# Editing a minibinder against DMR_21810

The target is DMR_21810, a UPF0235 protein from Desulfovibrionaceae, or possibly one domain of it.

Target sequence: MARQASAQCVSPATGPASGDADRPVFVAPAGDGAWTLRVAVTPGGAKDALAGLAEDRLRVRLRAKAVEGQANAALTDFVARCLGVKPRQVRIISGEKSRKKTLRIETESEPDWPRAAGTGCD

The starting minibinder, 88 residues long: NNNPESVSERERREAFEKAKEIAQSFFERNKDSISEDSLDRLLDEVERRFGESPYLKRIYDGIEMNPAYQAVEFLKRKKAEYERARRQ

This is the structural model for those sequences.
Amino acid sequence: MARQASAQCVSPATGPASGDADRPVFVAPAGDGAWTLRVAVTPGGAKDALAGLAEDRLRVRLRAKAVEGQANAALTDFVARCLGVKPRQVRIISGEKSRKKTLRIETESEPDWPRAAGTGCD
Amino acid sequence: NNNPESVSERERREAFEKAKEIAQSFFERNKDSISEDSLDRLLDEVERRFGESPYLKRIYDGIEMNPAYQAVEFLKRKKAEYERARRQ
């Protein structure tokens, strides 16, 4: 219960929320039960963490070195934990050798996406 | 064992030295304003510079993000040294 600002004094049904899908800019639907997640990876961070936005990408800092395979595996494992899905449900579909990657998430229910610099995956 | 044929030890060393040169130049231009956001900008510059020639791009792709990692580690080290020199 964290509503300090009684901002609700302005909660008129301000015009219809268009679909109420309040998805972050880095997420897009990708067909039945699938989503894409655009990320920007910074290797060599102090810990695995979500670090806000880099334009239209979710910034992800990883402890893993940029060694073939290790950073990619660490990324998919970390993202799966953040979203509450299994690692096999997360795949890199673009940018496998780049820091700017696109992931595919396969799940029946839309995950709780990270919203801002602070993440809820911890 | 199944490494793509590719990046010799000399080429790796060359890429490493170039990444450090890029990070050094970046540090000199930005040393009073280095932040975590600076890491992303440095990485963009490293990728741009390695993409300026097919030779460098092949090397960069063959060792994945290793040059980027080296640049980040170098910048973090220079920032720490700079901040230590400035305070008590």
């Amino acid at each position: 219960m964290a509503r300090q600002a009684s901002a609700q004094c302005v909660s008129p049904a301000t015009g219809p929320a268009s679909g109420d899908a309040d998805r972050p800019v880095f997420v897009a639907p990708a067909g039945d039960g699938a989503w894409t997640l655009r990320v920007a990876v910074t290797p060599g961070g102090a810990k695995d963490a979500l670090a806000g936005l880099a334009e239209d990408r979710l910034r992800v800092r990883l402890r893993a070195k940029a060694v073939e395979g290790q950073a990619n595996a660490a990324l998919t494992d970390f993202v799966a934990r953040c979203l509450g899905v299994k690692p096999r449900q997360v795949r890199i579909i673009s940018g496998e050798k780049s820091r700017k990657k696109t992931l595919r998430i396969e799940t029946e229910s839309e995950p709780d996406w990270p919203r801002a610099a602070g993440t809820g995956c911890d | 064992n199944n490494n793509p044929e590719s990046v010799s030890e000399r080429e790796r060393r060359e890429a490493f030295e170039k990444a450090k040169e890029i990070a050094q130049s970046f540090f000199e231009r930005n040393k009073d304003s280095i932040s975590e956001d600076s890491l992303d900008r440095l990485l963009d510059e490293v990728e741009r510079r390695f993409g300026e020639s097919p030779y460098l791009k092949r090397i960069y792709d063959g060792i994945e993000m290793n040059p980027a990692y080296q640049a980040v580690e170098f910048l973090k080290r220079k920032k720490a040294e700079y901040e230590r020199a400035r305070r008590q």

The target site consists mostly of strands and loops, including the stretch from Val41 to Ala46, strand residues Arg59 and Arg61, the loop from Ala64 to Ala66, and the segment from Lys97 to Lys100.

All structures and binding effects here are predicted by models, and none is measured. Each mutant is compared with the parent sequence, the best design so far, and its edits carry forward only if it does better.

## 1. Position 40

What happens with proline in place of Asp40, in the binder's second helix? The starting design cannot be placed reliably on the target, so this aspartate's partners are unknown.

The predicted effect is negative. The mutant has no dependable placement either, leaving no contacts to compare. Proline lacks a backbone amide hydrogen and may disrupt the helix.

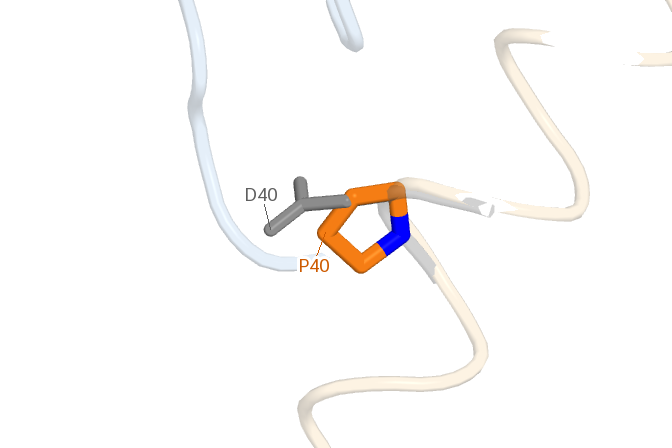
Proline (orange) in place of Asp40 (gray), with the old binder laid onto the new pose and no target residue (blue in other close-ups) near enough to draw. Here and below, any dashes link polar atoms that lie close in one sampled model; a bond that most other predictions lack is treated as absent in the text.

## 2. Positions 44 and 66

With the binder's contacts still unknown, what comes of glutamate in place of both Asp44, in helix 2, and Asn66, in helix 3?

The modelled interaction gets stronger, and both edits carry forward. Glu44 forms a salt bridge with target Arg59, while Glu66 finds no lasting partner. An extra methylene plausibly helps the acid at 44 reach the arginine, though neither edit is tested alone.

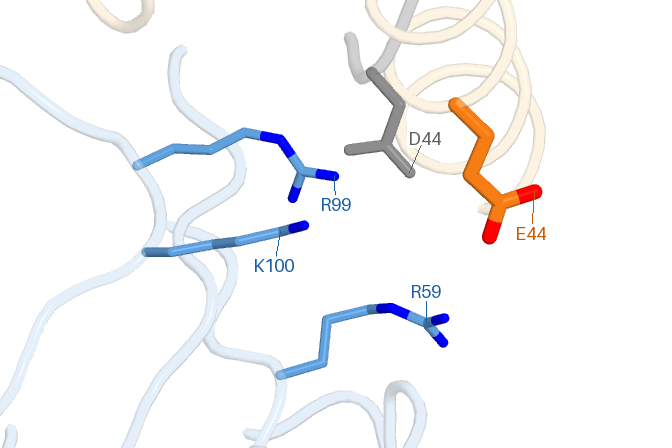
Glutamate in place of Asp44, with target Arg59, Arg99 and Lys100.

## 3. Positions 47 and 66

Binder Glu47, in helix 2, forms salt bridges with target Arg99 and Lys100, whereas Glu66 has no regular contact. How does glutamine in place of Glu47 fare alongside methionine in place of Glu66?

The pair is predicted to diminish binding greatly, and the binder's placement becomes uncertain. Neutralizing an acid that serves two basic residues is the likely cause, but methionine may contribute.

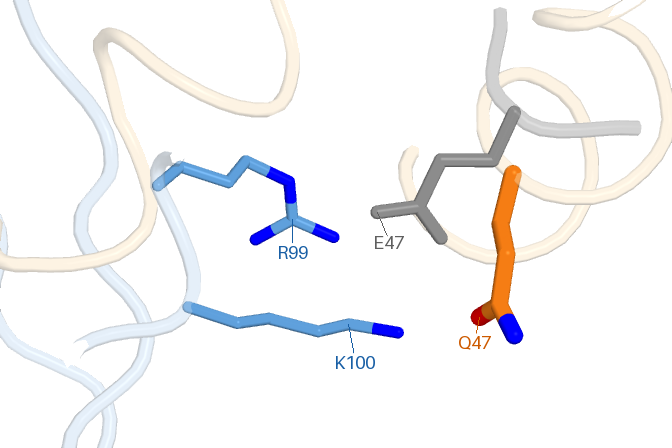
Glutamine in place of Glu47, laid onto the earlier pose beside target Arg99 and Lys100.

## 4. Position 62

In the binder's third helix, Gly62 only grazes target Lys97. What does asparagine in place of Gly62 do?

It is predicted to boost binding and joins the parent sequence. Yet Asn62 holds no consistent target contact, and binder Glu64 loses its hydrogen bond to the backbone of target Arg99. The contacts do not explain this gain.

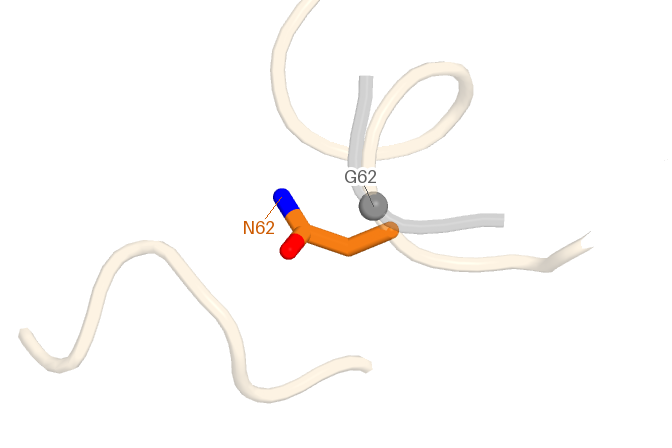
Asparagine in place of Gly62, with no target residue close enough to draw.

## 5. Positions 72 and 76

Two residues of binder helix 3 meet target Gly44: Val72 rests against it, and Lys76 hydrogen-bonds to its backbone. What follows from methionine in place of both Val72 and Lys76?

The modelled interaction gets much weaker, with no trustworthy bound arrangement. Methionine cannot donate lysine's hydrogen bond and may fit the loop less neatly than compact valine. Either edit, or both, could be responsible.

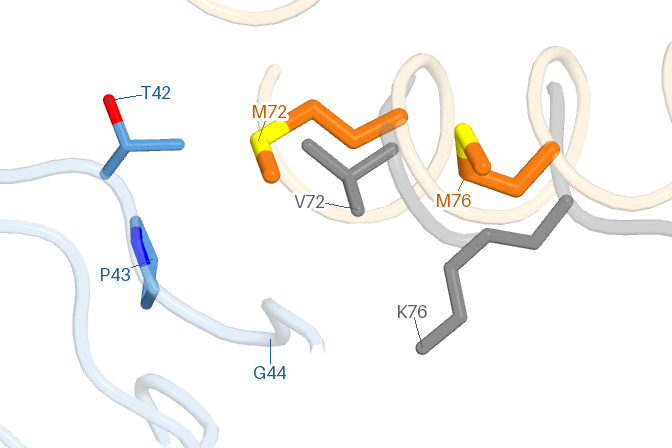
Methionines in place of Val72 and Lys76, with target Thr42, Pro43 and Gly44.

## 6. Position 73

And methionine in place of Glu73, a residue of the same helix with no persistent target contact?

Here the predicted effect is positive, and the edit is kept. Met73 does not engage the target consistently either. It might help the binder's own packing, but the interface offers no explanation.

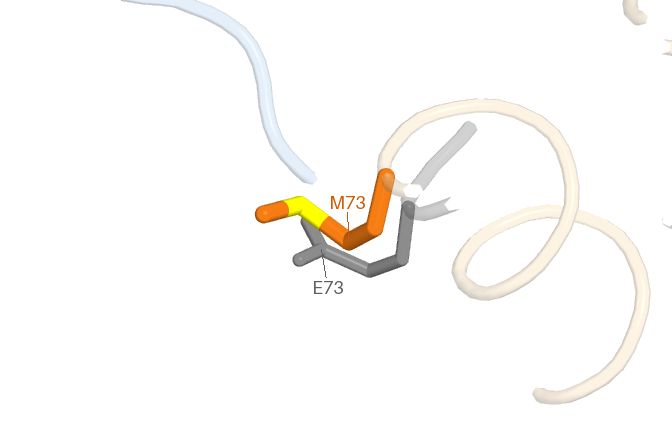
Methionine in place of Glu73, with no target residue in drawing range.

## 7. Position 68

Binder Ala68, in helix 3, brushes target Arg99. Does glycine in place of Ala68 make a difference?

The modelled interaction gets weaker. Gly68 keeps no regular contact, and binder Asp40 stops packing against target Arg61. Removing the methyl group probably costs a little contact surface and loosens the helix.

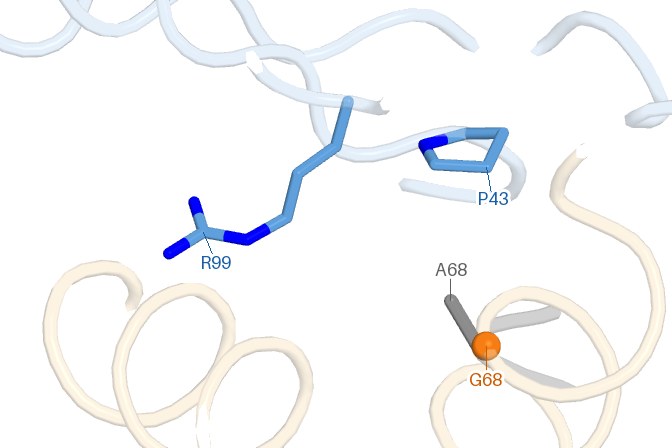
Glycine in place of Ala68, with target Pro43 and Arg99.

## 8. Position 40

In the parent sequence, Asp40 now hydrogen-bonds to target Thr42, lies against Arg59 and Arg61, and forms a salt bridge with the latter. What would isoleucine in place of Asp40 do?

The predicted effect is strongly negative, and the binder can no longer be positioned with confidence. A branched hydrocarbon supplies neither charge nor hydrogen bonds, so it probably suits this polar patch poorly.

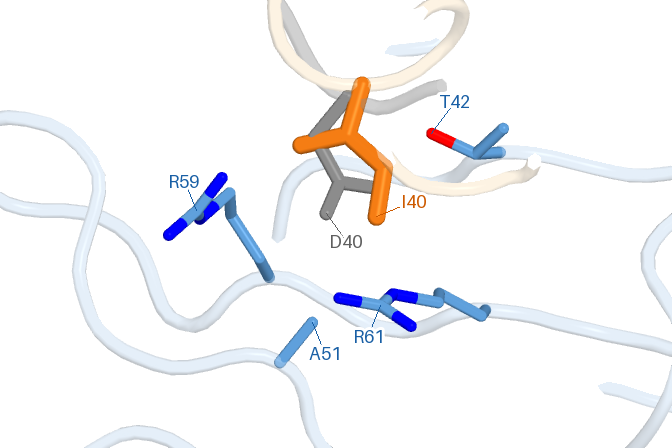
Isoleucine in place of Asp40, with target Thr42, Ala51, Arg59 and Arg61.

## 9. Positions 37 and 40

One turn earlier in helix 2, binder Asp37 also forms a salt bridge with target Arg61. What about glutamate in place of Asp37, together with valine in place of Asp40, the partner of target Thr42, Arg59 and Arg61?

These edits are predicted to diminish binding sharply, and no reliable complex emerges. Valine removes the same carboxylate that isoleucine does, making it the likelier cause, although this mutant cannot separate the two edits.

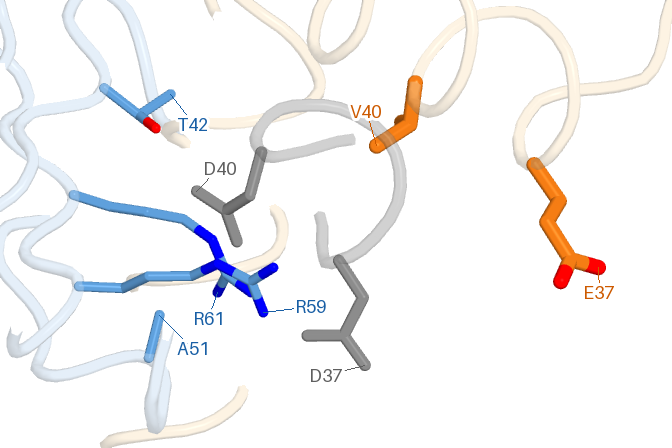
Glutamate in place of Asp37 and valine in place of Asp40, laid onto the earlier pose with target Thr42, Ala51, Arg59 and Arg61.

## 10. Position 62

Binder Asn62, in helix 3, has at most a glancing contact with target Lys97. How does leucine in place of Asn62 turn out?

The modelled interaction gets far weaker, and the docking becomes uncertain. So faint a contact hardly explains the loss. Leucine favors helices more than asparagine or glycine does, so helix propensity cannot account for the results here either.

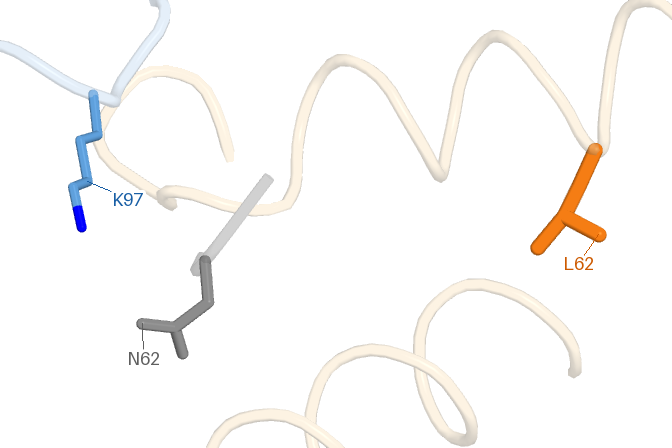
Leucine in place of Asn62, laid onto the earlier pose near target Lys97.

## 11. Position 69

From helix 3, binder Tyr69 lies against target Pro43, Gly44, Lys65 and Ala66. What should we expect from glutamine in place of Tyr69?

The predicted effect is large and negative. Of those four partners, Gln69 retains only Lys65, and binder Asp40 loses its packing against target Arg61. The broad aromatic ring seems to span two target segments in a way that slender, polar glutamine cannot.

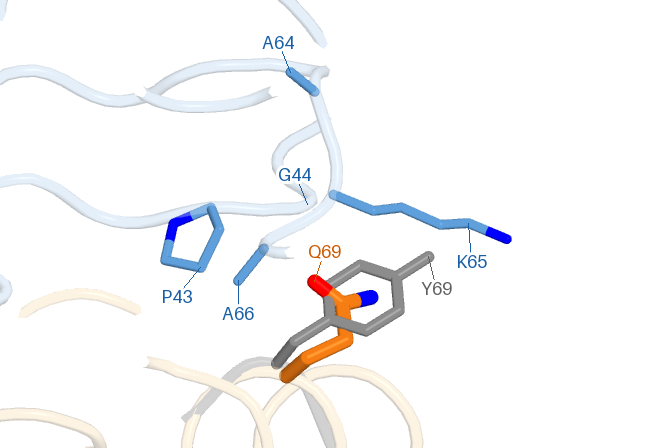
Glutamine in place of Tyr69, with target Pro43, Gly44, Ala64, Lys65 and Ala66.

## 12. Positions 31 and 39

Binder Lys31 sits in a loop without a regular target partner, while Leu39, in helix 2, skims target Thr42, Gly44 and Gly45. What happens with arginine in place of Lys31 and isoleucine in place of Leu39?

Together they are predicted to diminish binding. Arg31 remains unengaged, and Ile39 skims only Thr42. Target Arg61 loses both a backbone hydrogen bond with binder Glu36 and packing with binder Asp40. Isoleucine's branching near the backbone may shift helix 2, though a role for arginine cannot be excluded.

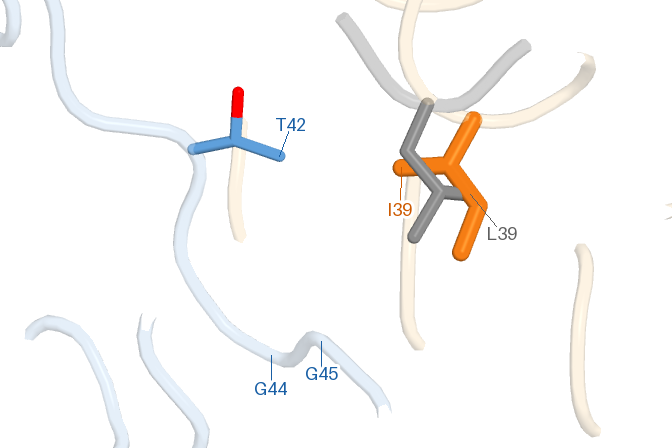
Isoleucine in place of Leu39, with target Thr42, Gly44 and Gly45.

## 13. Position 76

What is the effect of phenylalanine in place of Lys76, the binder residue in helix 3 that hydrogen-bonds to the backbone of target Gly44?

The modelled interaction gets much weaker, and the binder has no convincing placement. The exposed backbone of this glycine-containing loop probably favors a hydrogen-bond donor, a reading that also fits the mutant carrying Met76.

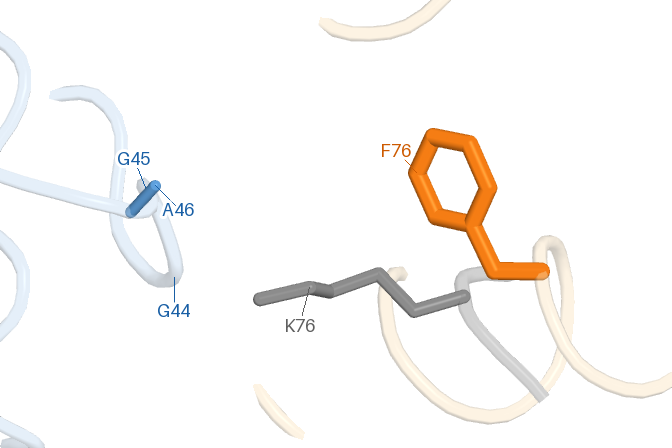
Phenylalanine in place of Lys76, with target Gly44, Gly45 and Ala46.

## 14. Position 6

Ser6 lies in a loop near the binder's amino terminus and has no sustained target contact. Does tyrosine in place of Ser6 matter?

The edit is predicted to boost binding and enters the parent sequence. Tyr6 also lacks a lasting partner on the target, so the contacts leave the reason open.

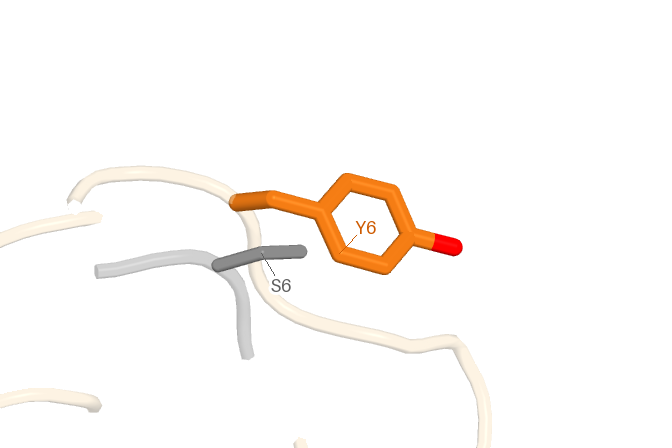
Tyrosine in place of Ser6, with no target residue near enough to show.

## 15. Positions 18 and 67

Neither binder Lys18, in helix 1, nor Pro67, in helix 3, consistently touches the target. What comes of leucine in place of Lys18 and isoleucine in place of Pro67?

The modelled interaction gets stronger, and both edits stay. Neither new residue makes a regular target contact, but others rearrange. Binder Glu64 gives up packing against target Lys97, packs and hydrogen-bonds with Ser98, and regains its hydrogen bond to the Arg99 backbone. Binder Met65 loses packing against target Val41 and Lys101. Removing proline may let helix 3 settle differently, although Leu18 could contribute through the fold.

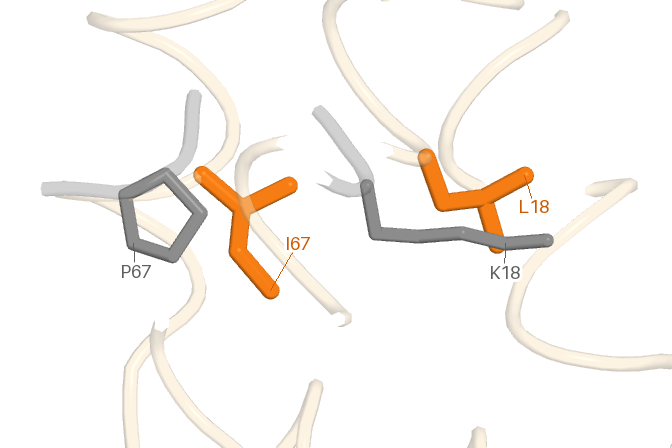
Leucine in place of Lys18 and isoleucine in place of Pro67, with no target residue close enough to appear.

## 16. Position 43

Binder Leu43, in helix 2, nestles against target Thr42 and Arg99. How does aspartate in place of Leu43 fare?

The predicted effect is strongly negative, even though Asp43 keeps both packing contacts and adds a hydrogen bond to Thr42 and a salt bridge with Arg99. The contacts alone would suggest the opposite. Stripping water from a carboxylate may cost more than these bonds repay, while leucine suits the nonpolar parts of both target side chains.

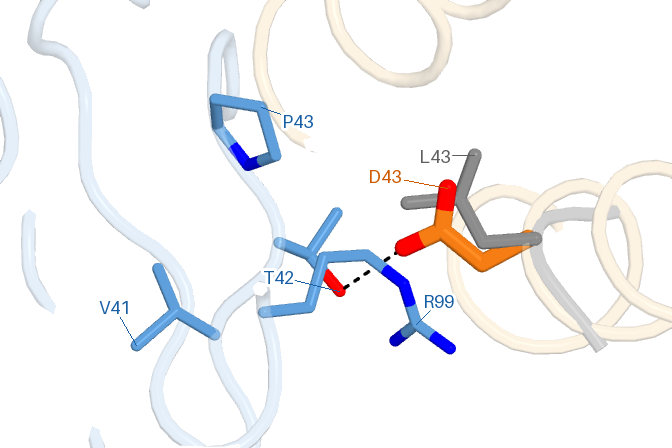
Aspartate in place of Leu43, with target Val41, Thr42, Pro43 and Arg99.

## 17. Positions 37 and 51

In binder helix 2, Asp37 forms a salt bridge with target Arg61, and Gly51 has no stable target contact. What about glutamate in place of Asp37 with serine in place of Gly51?

Predicted binding is essentially unchanged, so the parent sequence stands. Glu37 merely brushes Arg61, and Ser51 finds no regular partner. This salt bridge may be dispensable, unless serine offsets its loss. The result also adds to the suspicion that valine drives the loss in mutant 9.

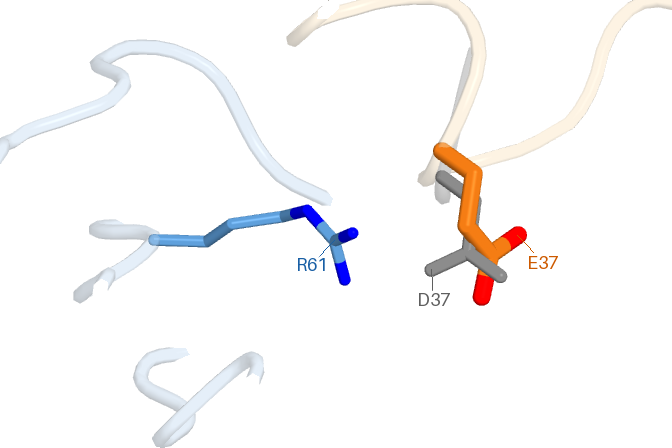
Glutamate in place of Asp37, with target Arg61.

## What this target wants

The best design overall is mutant 15: NNNPEYVSERERREAFELAKEIAQSFFERNKDSISEDSLDRLLEEVERRFGESPYLKRIYDNIEMEIAYQAVMFLKRKKAEYERARRQ

It carries Tyr6, Leu18, Glu44, Asn62, Glu66, Ile67 and Met73. Its modelled interaction is far stronger than that of the starting design, and its interface is predicted with confidence. Of the edited residues, only Glu44 is a steady part of that interface, so the other gains are probably indirect.

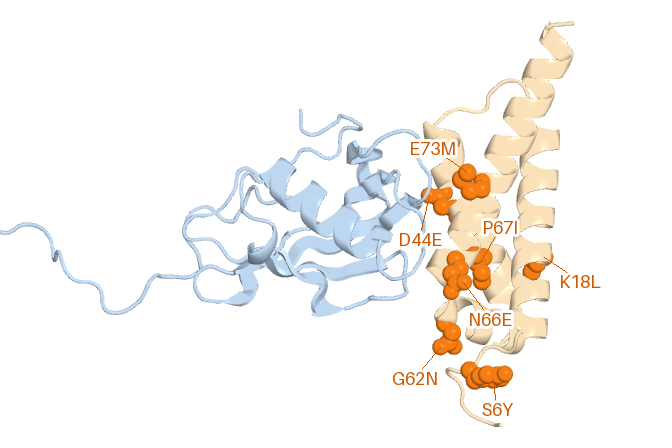
The whole final complex, with the target pale blue, the binder pale orange and side chains that differ from the start as orange spheres.

On binder helix 2, the predictions favor acids facing the target's basic residues. Asp40 pairs with target Arg59 and Arg61 and hydrogen-bonds to Thr42, Glu44 pairs with target Arg59, and Glu47 with target Arg99 and Lys100. Binder Glu36 hydrogen-bonds to target Ala46 and Arg61 through backbone groups, while the salt bridge from Asp37 appears less critical. Among these acids, the models favor keeping Leu43 against target Thr42 and Arg99 and, less certainly, Leu39 against Thr42.

On helix 3, the favored design sets Glu64 against target Ser98 and Arg99, with nonpolar Met65 and Ala68 covering target Pro43 and Arg99. Aromatic Tyr69 spans two target segments, while compact Val72 and the hydrogen-bond donor Lys76 meet target Gly44.

The predictions argue against proline or hydrophobic residues at binder position 40, leucine at 62, glycine at 68, losing the ring at 69 or the donor at 76, and probably neutralizing 47. They also disfavor aspartate at 43: even on this basic surface, the preferred pattern is well-placed acids around a nonpolar center.